# Editing an antibody Fv against an eL8-family protein from Bacillota

The target was a ribosomal protein eL8/eL30/eS12/Gadd45 domain-containing protein from Bacillota.

Target sequence: MKSVLNLLGITRKAGKLTLGFTATSLAIKKGRILIVVMTKDSSPNTTEKIERLCKKYQVDIYYLFNQIELGRALGKSNLTVVGVASKEMASTIKKQILSARME

Starting Fv, with each chain numbered sequentially: VH: QVQLVQSGAEVKKPGASVKVSCKASGYTNTDDTMHWVRQAPGQGLEWMGYILTDFNFPKYNEKFRGKATMTSDTSASTAYMELSSLRSDDTAVYYCARKTDDIDAFDYWGQGTTVTVSS VL: DIVMTQSPSTLSASVGDRVTITCKASQDINNSLAWYQQKPGKAPKLLISDATKLQSGVPSRFSGSGSGTEFTLTISSLQPDDFATYFCQQYKSHPLTFGQGTKLEIK

In silico complex, binder last:
């Protein structure tokens, strides 16, 4: 799973990662998000709202990390939700998630 | 005025399954999330998970993964919860519950469905 | 999981008494706490949300206090209708969890 954090960092540096609930929600509505990574410790309200948006706009959700881990990896104190806006990066991240779970 | 009406009591043998329904009426906002909560005899309350009813998309408490299957029928305004491979410790009252938009707690509850599992 | 621990488990009291019920969270939940009343054979009824916010139609003799990890439900002058079981519930994070309950009985 650390390699997933690294890929998210690369995605951010490429300008293809939305950070936080508001930016990610807006980008989902505009059709720019391919996948969402949400922390396991996201609040119930945030979780339900993001899930509803992702189902409406057919965006896959992955529940990984906690707020501190995700925030630290992306230069934030706390972070619960990110959106991946690159088709290539989304495919690579999905592949890495699947590979890490098989180990 | 929201009302949640659940299906009637069920008596089942170990190994069987049961499907509890919860019909919603009187919506004043579009809260499409239905939660399920159980209460074993003489015990407290346990949250089982929820379903986004308009998308038939469930999320489970890990404790109940594989035991419970939540589904919905939007045309009937009805949520369902199926319990599989019933055991005696699945004996409980099962509630459906909802939140309104500005309250993060359960302000609407069904009347409960008693499921009894005995030999 | 956040464990919610209530005390006491059972409380005997008389009409007119002031009673308090406490709820302790295993970690900081800020004010994400609800109190419910449940009578035998009935579904729970929401009394208080956000630790202190009294719900519409709930008598003013009920009040909630606390934040972080310790919370209190107070009934200032018990009435006959108040003999029931009371539960706290956190909604800071999934899974949502309830206290084990406090049964308030007539003395």
């Amino acid at each position: 799973m650390k390699s997933v954090l690294n890929l998210l960092g690369i995605t951010r540096k490429a300008g293809k990662l939305t950070l936080g609930f508001t930016a990610t929600s807006l980008a989902i509505k505009k059709g720019r998000i391919l996948i969402v990574v949400m922390t396991k410790d996201s609040s119930p309200n945030t979780t339900e709202k993001i899930e509803r948006l992702c189902k409406k706009y057919q965006v896959d959700i992955y529940y990984l990390f906690n707020q501190i881990e995700l925030g630290r990896a992306l230069g934030k104190s706390n972070l619960t939700v990110v959106g991946v806006a690159s088709k290539e990066m989304a495919s690579t991240i999905k592949k890495q998630i699947l590979s890490a779970r098989m180990e | 005025q929201v009302q949640l009406v659940q299906s009637g009591a069920e008596v089942k043998k170990p190994g069987a399954s049961v499907k509890v329904s919860c019909k919603a009426s009187g919506y004043t906002n579009t809260d499409d999330t239905m939660h399920w909560v159980r209460q074993a005899p003489g015990q407290g309350l346990e949250w089982m998970g929820y379903i986004l009813t308009d998308f038939n998309f469930p999320k489970y408490n890990e404790k109940f993964r594989g035991k419970a299957t939540m589904t919905s029928d939007t045309s009937a305004s009805t949520a369902y919860m199926e319990l599989s491979s019933l055991r005696s410790d699945d004996t409980a009252v099962y509630y459906c519950a909802r939140k309104t938009d500005d309250i993060d707690a359960f302000d609407y509850w069904g009347q409960g469905t008693t499921v009894t599992v005995s030999s | 999981d956040i464990v919610m621990t209530q005390s006491p488990s059972t409380l005997s009291a008389s009409v007119g008494d002031r009673v308090t019920i406490t709820c302790k969270a295993s970690q900081d939940i800020n004010n994400s706490l609800a109190w419910y009343q449940q009578k035998p054979g009935k579904a729970p009824k929401l009394l208080i949300s956000d630790a202190t916010k009294l719900q519409s139609g709930v008598p003013s003799r009920f009040s909630g206090s606390g934040s972080g990890t310790e919370f209190t439900l107070t009934i200032s002058s018990l009435q006959p209708d108040d003999f029931a079981t009371y539960f706290c519930q956190q909604y800071k994070s999934h899974p949502l969890t309830f206290g084990q309950g406090t049964k308030l009985e007539i003395k």

Every structure and binding outcome here came from computational prediction, not from measurement.

## Heavy-chain Phe57→Met

What happened to predicted binding with heavy-chain Phe57→Met was that it fell sharply. In the starting design, this CDR-H2 ring lay against Glu51 and Lys55 on a target helix. With methionine, the complex could not be modelled reliably, so no new contacts could be read. A thin, flexible side chain probably covered those long target side chains less well than a flat ring. The starting design remained the parent sequence.

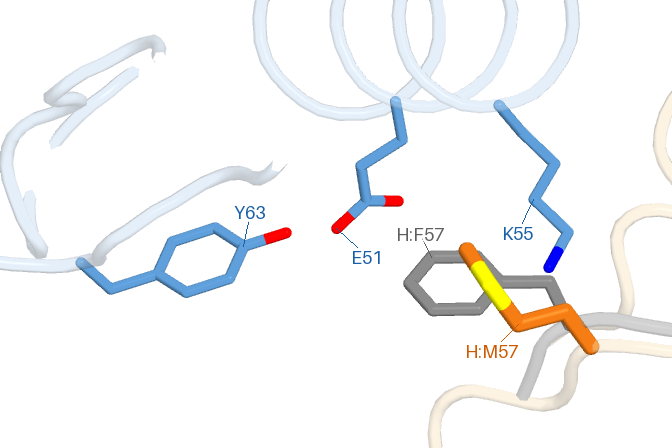
Heavy-chain Phe57→Met, with the old side chain in gray, the new one in orange, and target Glu51, Lys55 and Tyr63 in blue. Throughout, dashed lines are the polar contacts of just the one model drawn; the text counts only contacts that most of the models share.

## Heavy-chain Asp54→Tyr

The bottom line on heavy-chain Asp54→Tyr was much poorer predicted binding. The CDR-H2 aspartate had only grazed target Arg52, yet the candidate had no dependable binding geometry. So faint a contact hardly explained the loss, although a negative charge near the arginine may have mattered, or tyrosine may have been too bulky. The aspartate stayed.

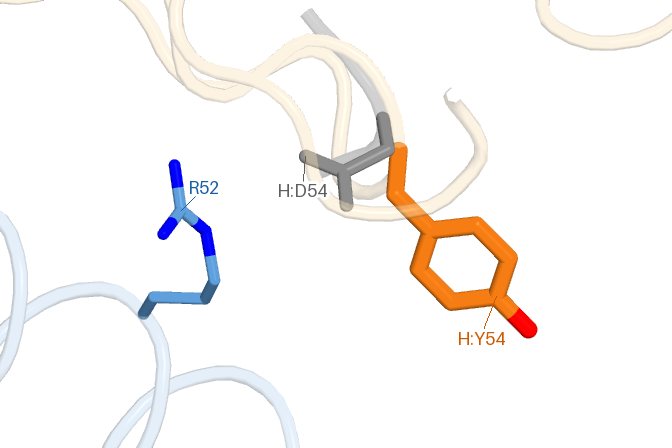
Heavy-chain Asp54→Tyr beside target Arg52.

## Light-chain Ser93→Gln

Here light-chain Ser93→Gln was examined, and it enhanced predicted binding. The CDR-L3 serine had scarcely reached target Pro44, whereas glutamine rested against Asp41 in the neighbouring target loop. Its extra length probably bridged the gap, with a polar amide suited to lying beside an acid. The edit entered the parent sequence.

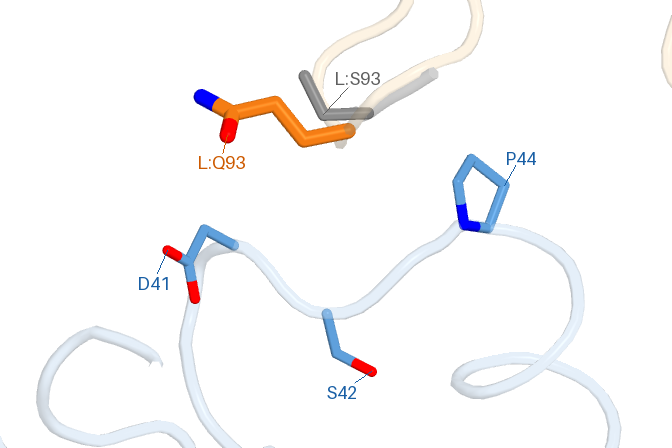
Light-chain Ser93→Gln with target Asp41, Ser42 and Pro44.

## Light-chain Gln93→Met and His94→Trp

With light-chain Gln93→Met and His94→Trp together, predicted binding went down. Methionine gave up the contact with target Asp41 and only brushed Pro44. Tryptophan kept the histidine's contacts with target Pro44 and Thr47 and added Glu48, while heavy-chain Lys99 and Asp104 gained interactions with target Asn45.

Losing the glutamine may have outweighed these additions, or the large indole may have fitted awkwardly in CDR-L3. The two effects could not be separated, and neither edit was kept.

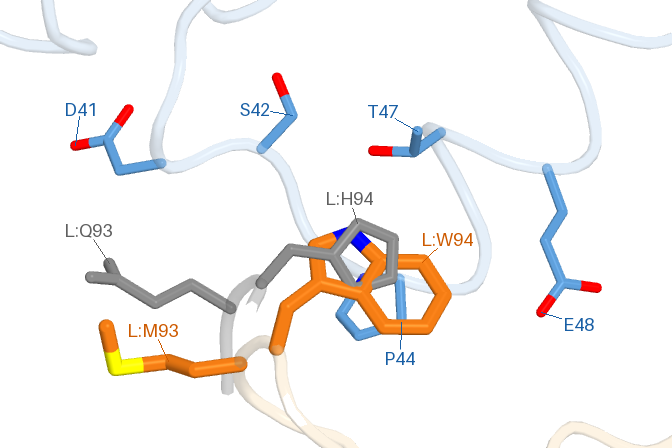
Light-chain Gln93→Met and His94→Trp with target Asp41, Ser42, Pro44, Thr47 and Glu48.

## Heavy-chain Tyr50→Lys

The verdict on heavy-chain Tyr50→Lys was far weaker predicted binding. This CDR-H2 tyrosine had leaned on target Glu48 and hydrogen-bonded to Glu51. Although lysine offered a positive charge to those acids, the candidate could not be placed on the target with confidence. The site seemed to depend on the ring's shape and its well-positioned hydroxyl, which charge alone could not replace. Tyrosine was retained.

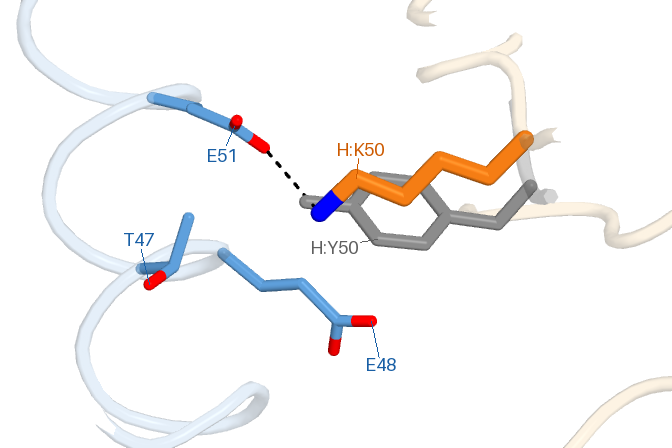
Heavy-chain Tyr50→Lys near target Thr47, Glu48 and Glu51.

## Heavy-chain Thr33→Tyr

This candidate carried heavy-chain Thr33→Tyr, which greatly diminished predicted binding. The CDR-H1 threonine had hydrogen-bonded to target Arg52, and no trustworthy complex emerged after the edit. Tyrosine also has a hydroxyl, but holds it much farther from the backbone, so it probably overshot the arginine or crowded the site. The parent sequence was unchanged.

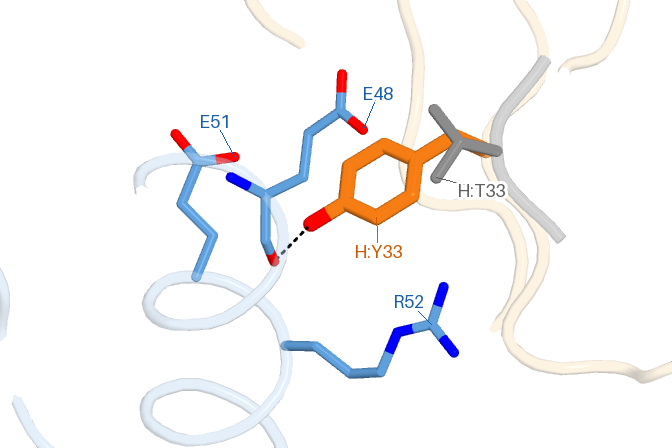
Heavy-chain Thr33→Tyr with target Glu48, Glu51 and Arg52.

## Heavy-chain Thr33→Val and light-chain Tyr91→Ala

When heavy-chain Thr33→Val was paired with light-chain Tyr91→Ala, predicted binding dropped steeply. The modelled arrangement was too uncertain to show new contacts. Valine is about the size of threonine but lacks a hydroxyl to offer target Arg52. The CDR-L3 tyrosine had only skimmed target Pro44, though its ring may have supported the surrounding loops. Either loss could have been responsible, and both edits were discarded.

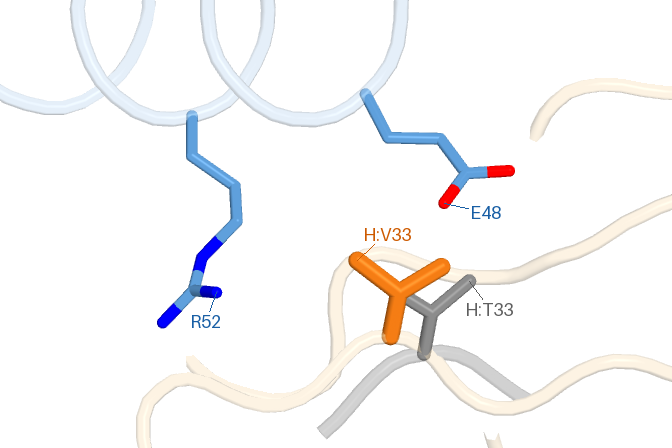
Heavy-chain Thr33→Val beside target Glu48 and Arg52.

## Heavy-chain Lys59→Tyr and Lys99→Tyr

The upshot of heavy-chain Lys59→Tyr and Lys99→Tyr was much poorer computed binding. In the parent sequence, Lys59 in CDR-H2 formed a salt bridge with target Glu51, and Lys99 in CDR-H3 formed one with target Glu48. The candidate found no convincing fit. Removing positive charge opposite this acidic patch was a plausible cause, as was adding bulky rings, but neither position was tested alone. Both lysines stayed.

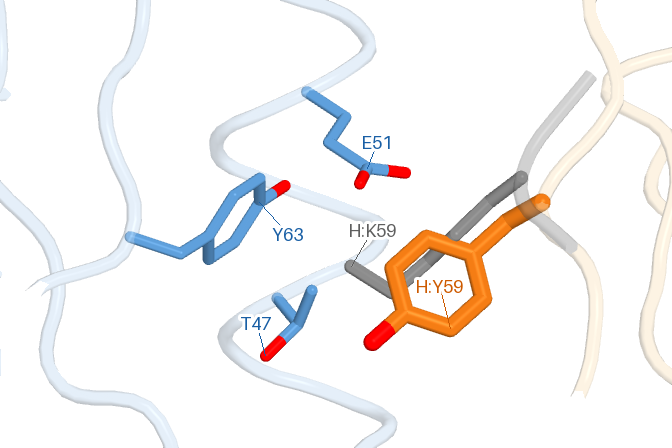
Heavy-chain Lys59→Tyr with target Thr47, Glu51 and Tyr63.

## Heavy-chain Phe57→Trp

Here heavy-chain Phe57→Trp was examined, and modelled binding was strengthened by it. Tryptophan lay against target Glu51 and Lys55 just as phenylalanine had, although a backbone hydrogen bond between heavy-chain Asp31 and target Arg52 disappeared. Taken with the methionine result, this suggested that the position favored a broad aromatic face over the carbon stems of those charged residues. Trp57 joined the parent sequence.

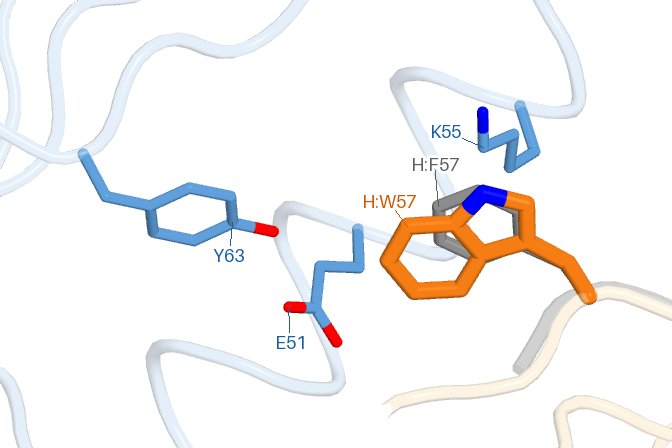
Heavy-chain Phe57→Trp with target Glu51, Lys55 and Tyr63.

## Heavy-chain Leu52→Glu and light-chain Leu96→Phe

What happened with heavy-chain Leu52→Glu and light-chain Leu96→Phe was that predicted binding plunged. The CDR-H2 leucine had nestled against target Glu51 and Arg52, and the CDR-L3 leucine against target Pro44. The candidate's own contacts could not be assigned reliably. The new glutamate may have been repelled by target Glu51 or been costly to bury, and the phenylalanine may have crowded the proline. Neither edit was carried forward.

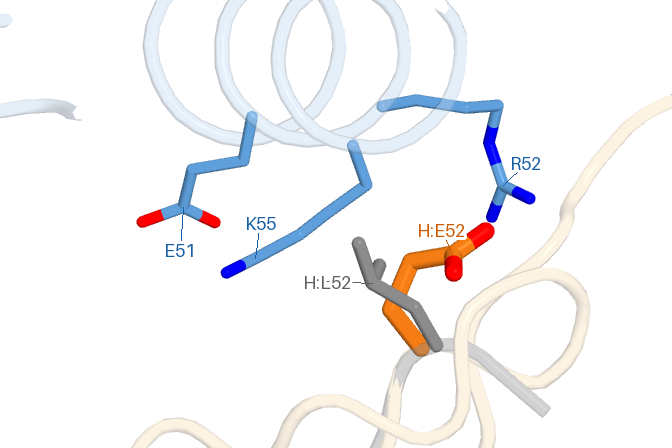
Heavy-chain Leu52→Glu, overlaid on the pose of the parent sequence, with target Glu51, Arg52 and Lys55.

## Heavy-chain Phe55→Tyr and Ile103→Val

The bottom line on heavy-chain Phe55→Tyr and Ile103→Val was improved predicted binding. In CDR-H2, tyrosine preserved the packing against target Lys55 and Lys56 and extended it to Arg52. Position 103 in CDR-H3 made no persistent target contact with either side chain, and light-chain Leu96 lost its contact with target Pro44.

A ring with a polar tip plausibly suited this basic patch, but an indirect contribution from valine could not be excluded. Both edits passed into the parent sequence.

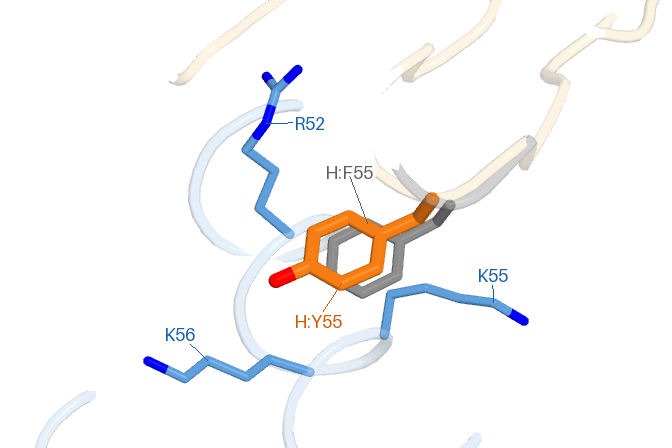
Heavy-chain Phe55→Tyr beside target Arg52, Lys55 and Lys56.

## Heavy-chain Asp32→Ile and light-chain His94→Leu

This candidate combined heavy-chain Asp32→Ile with light-chain His94→Leu, and the pair enhanced predicted binding. Position 32 in CDR-H1 kept its hydrogen bond to target Arg52, a backbone interaction that needed no acidic side chain. The CDR-L3 leucine held the contact with target Pro44 but let go of Thr47.

Elsewhere in the heavy chain, Asp31 regained its backbone hydrogen bond to target Arg52, Thr33 settled against target Glu48, and Lys59 hydrogen-bonded to target Tyr63. Leucine may have matched the nonpolar proline ring better, or the interface may have reseated more broadly. Neither edit could be credited alone, and both were adopted.

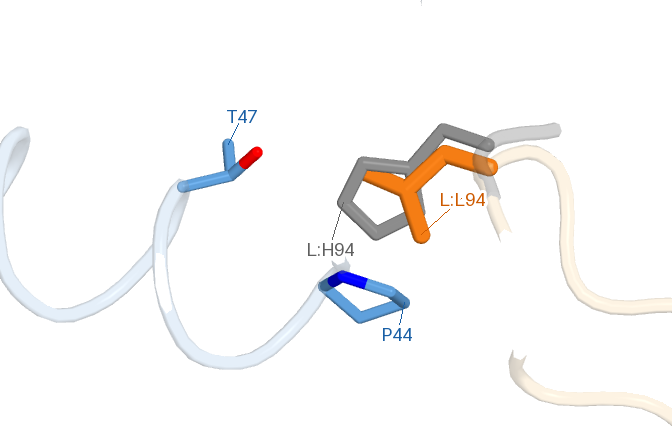
Light-chain His94→Leu with target Pro44 and Thr47.

## Heavy-chain Asp104→His

With heavy-chain Asp104→His, predicted binding stayed roughly where it was. The CDR-H3 aspartate had hydrogen-bonded to target Asn45, whereas histidine made no lasting contact. Heavy-chain Lys99 also lost its hydrogen bond to target Asn45 and its salt bridge with Glu48. The contacts did not explain why this cost so little, although polar pairs can gain little over their interactions with water. The parent sequence kept its aspartate.

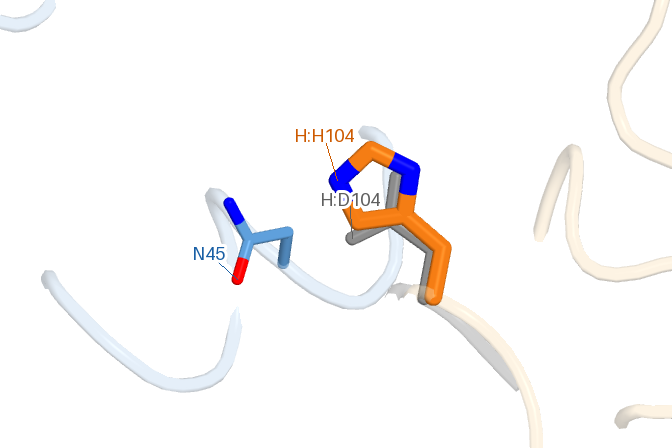
Heavy-chain Asp104→His near target Asn45.

## Heavy-chain Pro58→Ala

The verdict on heavy-chain Pro58→Ala was essentially unaffected predicted binding. Neither residue engaged the target consistently from this CDR-H2 position, and the loop apparently managed without proline's rigidity. The salt bridge between heavy-chain Lys99 and target Glu48 again vanished without a clear penalty. The edit was not retained.

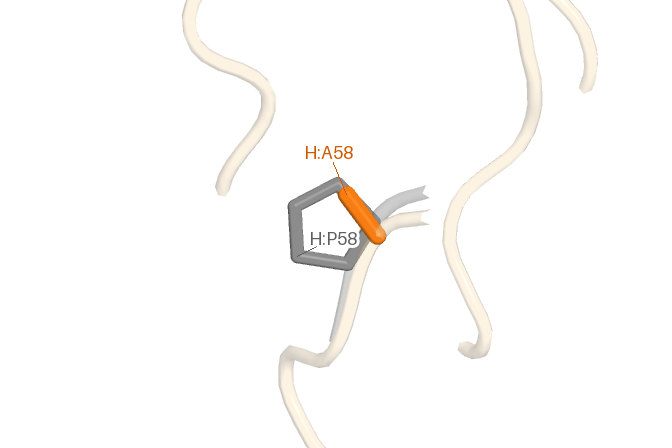
Heavy-chain Pro58→Ala, with no target residue near enough to be drawn.

## Heavy-chain Ile32→Tyr and Pro58→Ala

Here heavy-chain Ile32→Tyr and Pro58→Ala were examined together, and computed binding was about the same. Tyrosine merely brushed target Arg52, without isoleucine's backbone hydrogen bond, and alanine again had no regular contact. The heavy chain also lost Asp31's packing against target Arg52, Lys59's hydrogen bond to target Tyr63, and Lys99's salt bridge with target Glu48. These interactions may have been dispensable, since no new contact accounted for the tolerance. The parent sequence stood.

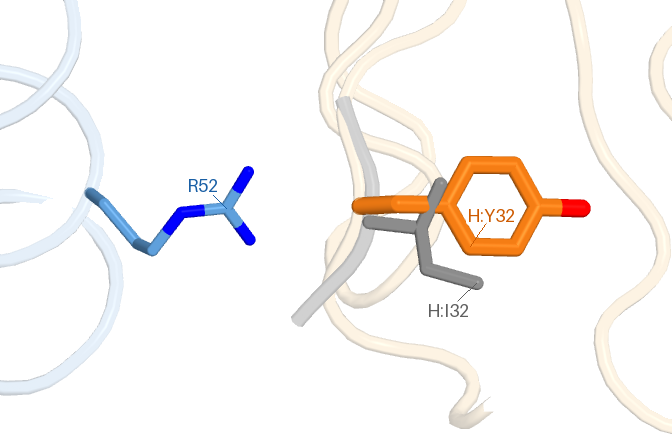
Heavy-chain Ile32→Tyr beside target Arg52.

## The resulting design

The best design overall carried heavy-chain Asp32→Ile, Phe55→Tyr, Phe57→Trp and Ile103→Val, with light-chain Ser93→Gln and His94→Leu. Its predicted binding was far better than that of the starting design, and its interface was modelled with confidence.

Final sequence: VH: QVQLVQSGAEVKKPGASVKVSCKASGYTNTDITMHWVRQAPGQGLEWMGYILTDYNWPKYNEKFRGKATMTSDTSASTAYMELSSLRSDDTAVYYCARKTDDVDAFDYWGQGTTVTVSS VL: DIVMTQSPSTLSASVGDRVTITCKASQDINNSLAWYQQKPGKAPKLLISDATKLQSGVPSRFSGSGSGTEFTLTISSLQPDDFATYFCQQYKQLPLTFGQGTKLEIK

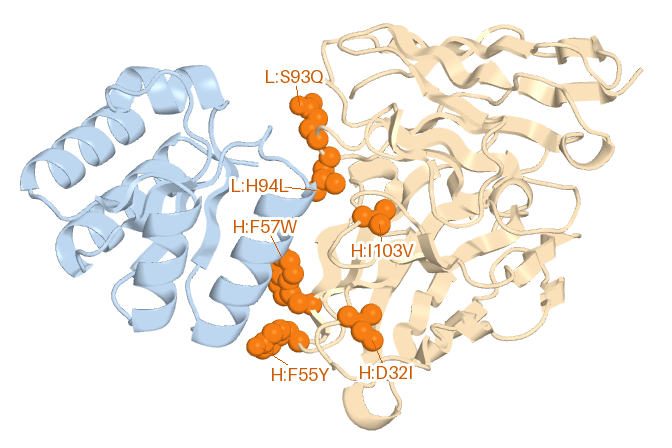
The whole final complex, with the target in pale blue, the binder in pale orange, and side chains that differ from the start as orange spheres.

## What this target wanted from a binder

The predictions favored aromatic and nonpolar cover from CDR-H2 over the charged target helix spanning Glu48 to Lys56. Heavy-chain position 57 gave the clearest lesson, with tryptophan ahead of phenylalanine and methionine far behind. Beside it, heavy-chain Tyr55 and Leu52 supplied further packing, though their positions were tested only in paired edits.

They also favored well-placed polar partners for target Glu51 and Arg52. In the final model, heavy-chain Tyr50 and Lys59 engaged the glutamate. The arginine was held by heavy-chain Thr33, a salt bridge from Asp54, and backbone hydrogen bonds from Asp31 and Ile32. On the light chain, the preferred arrangement was a long polar Gln93 against target Asp41, with leucines at 94 and 96 against target Pro44.

The predictions argued against tyrosine at heavy-chain 33 or 54 and lysine at heavy-chain 50. They disfavored other changes only as pairs: tyrosines at heavy-chain 59 and 99, heavy-chain Val33 with light-chain Ala91, heavy-chain Glu52 with light-chain Phe96, and light-chain Met93 with Trp94. Heavy-chain positions 32, 58, 103 and 104 tolerated the substitutions tried, and the salt bridge to target Glu48 appeared expendable. Overall, the predictions favored keeping the small polar residues around target Arg52 while enlarging the rings that already lay along the helix.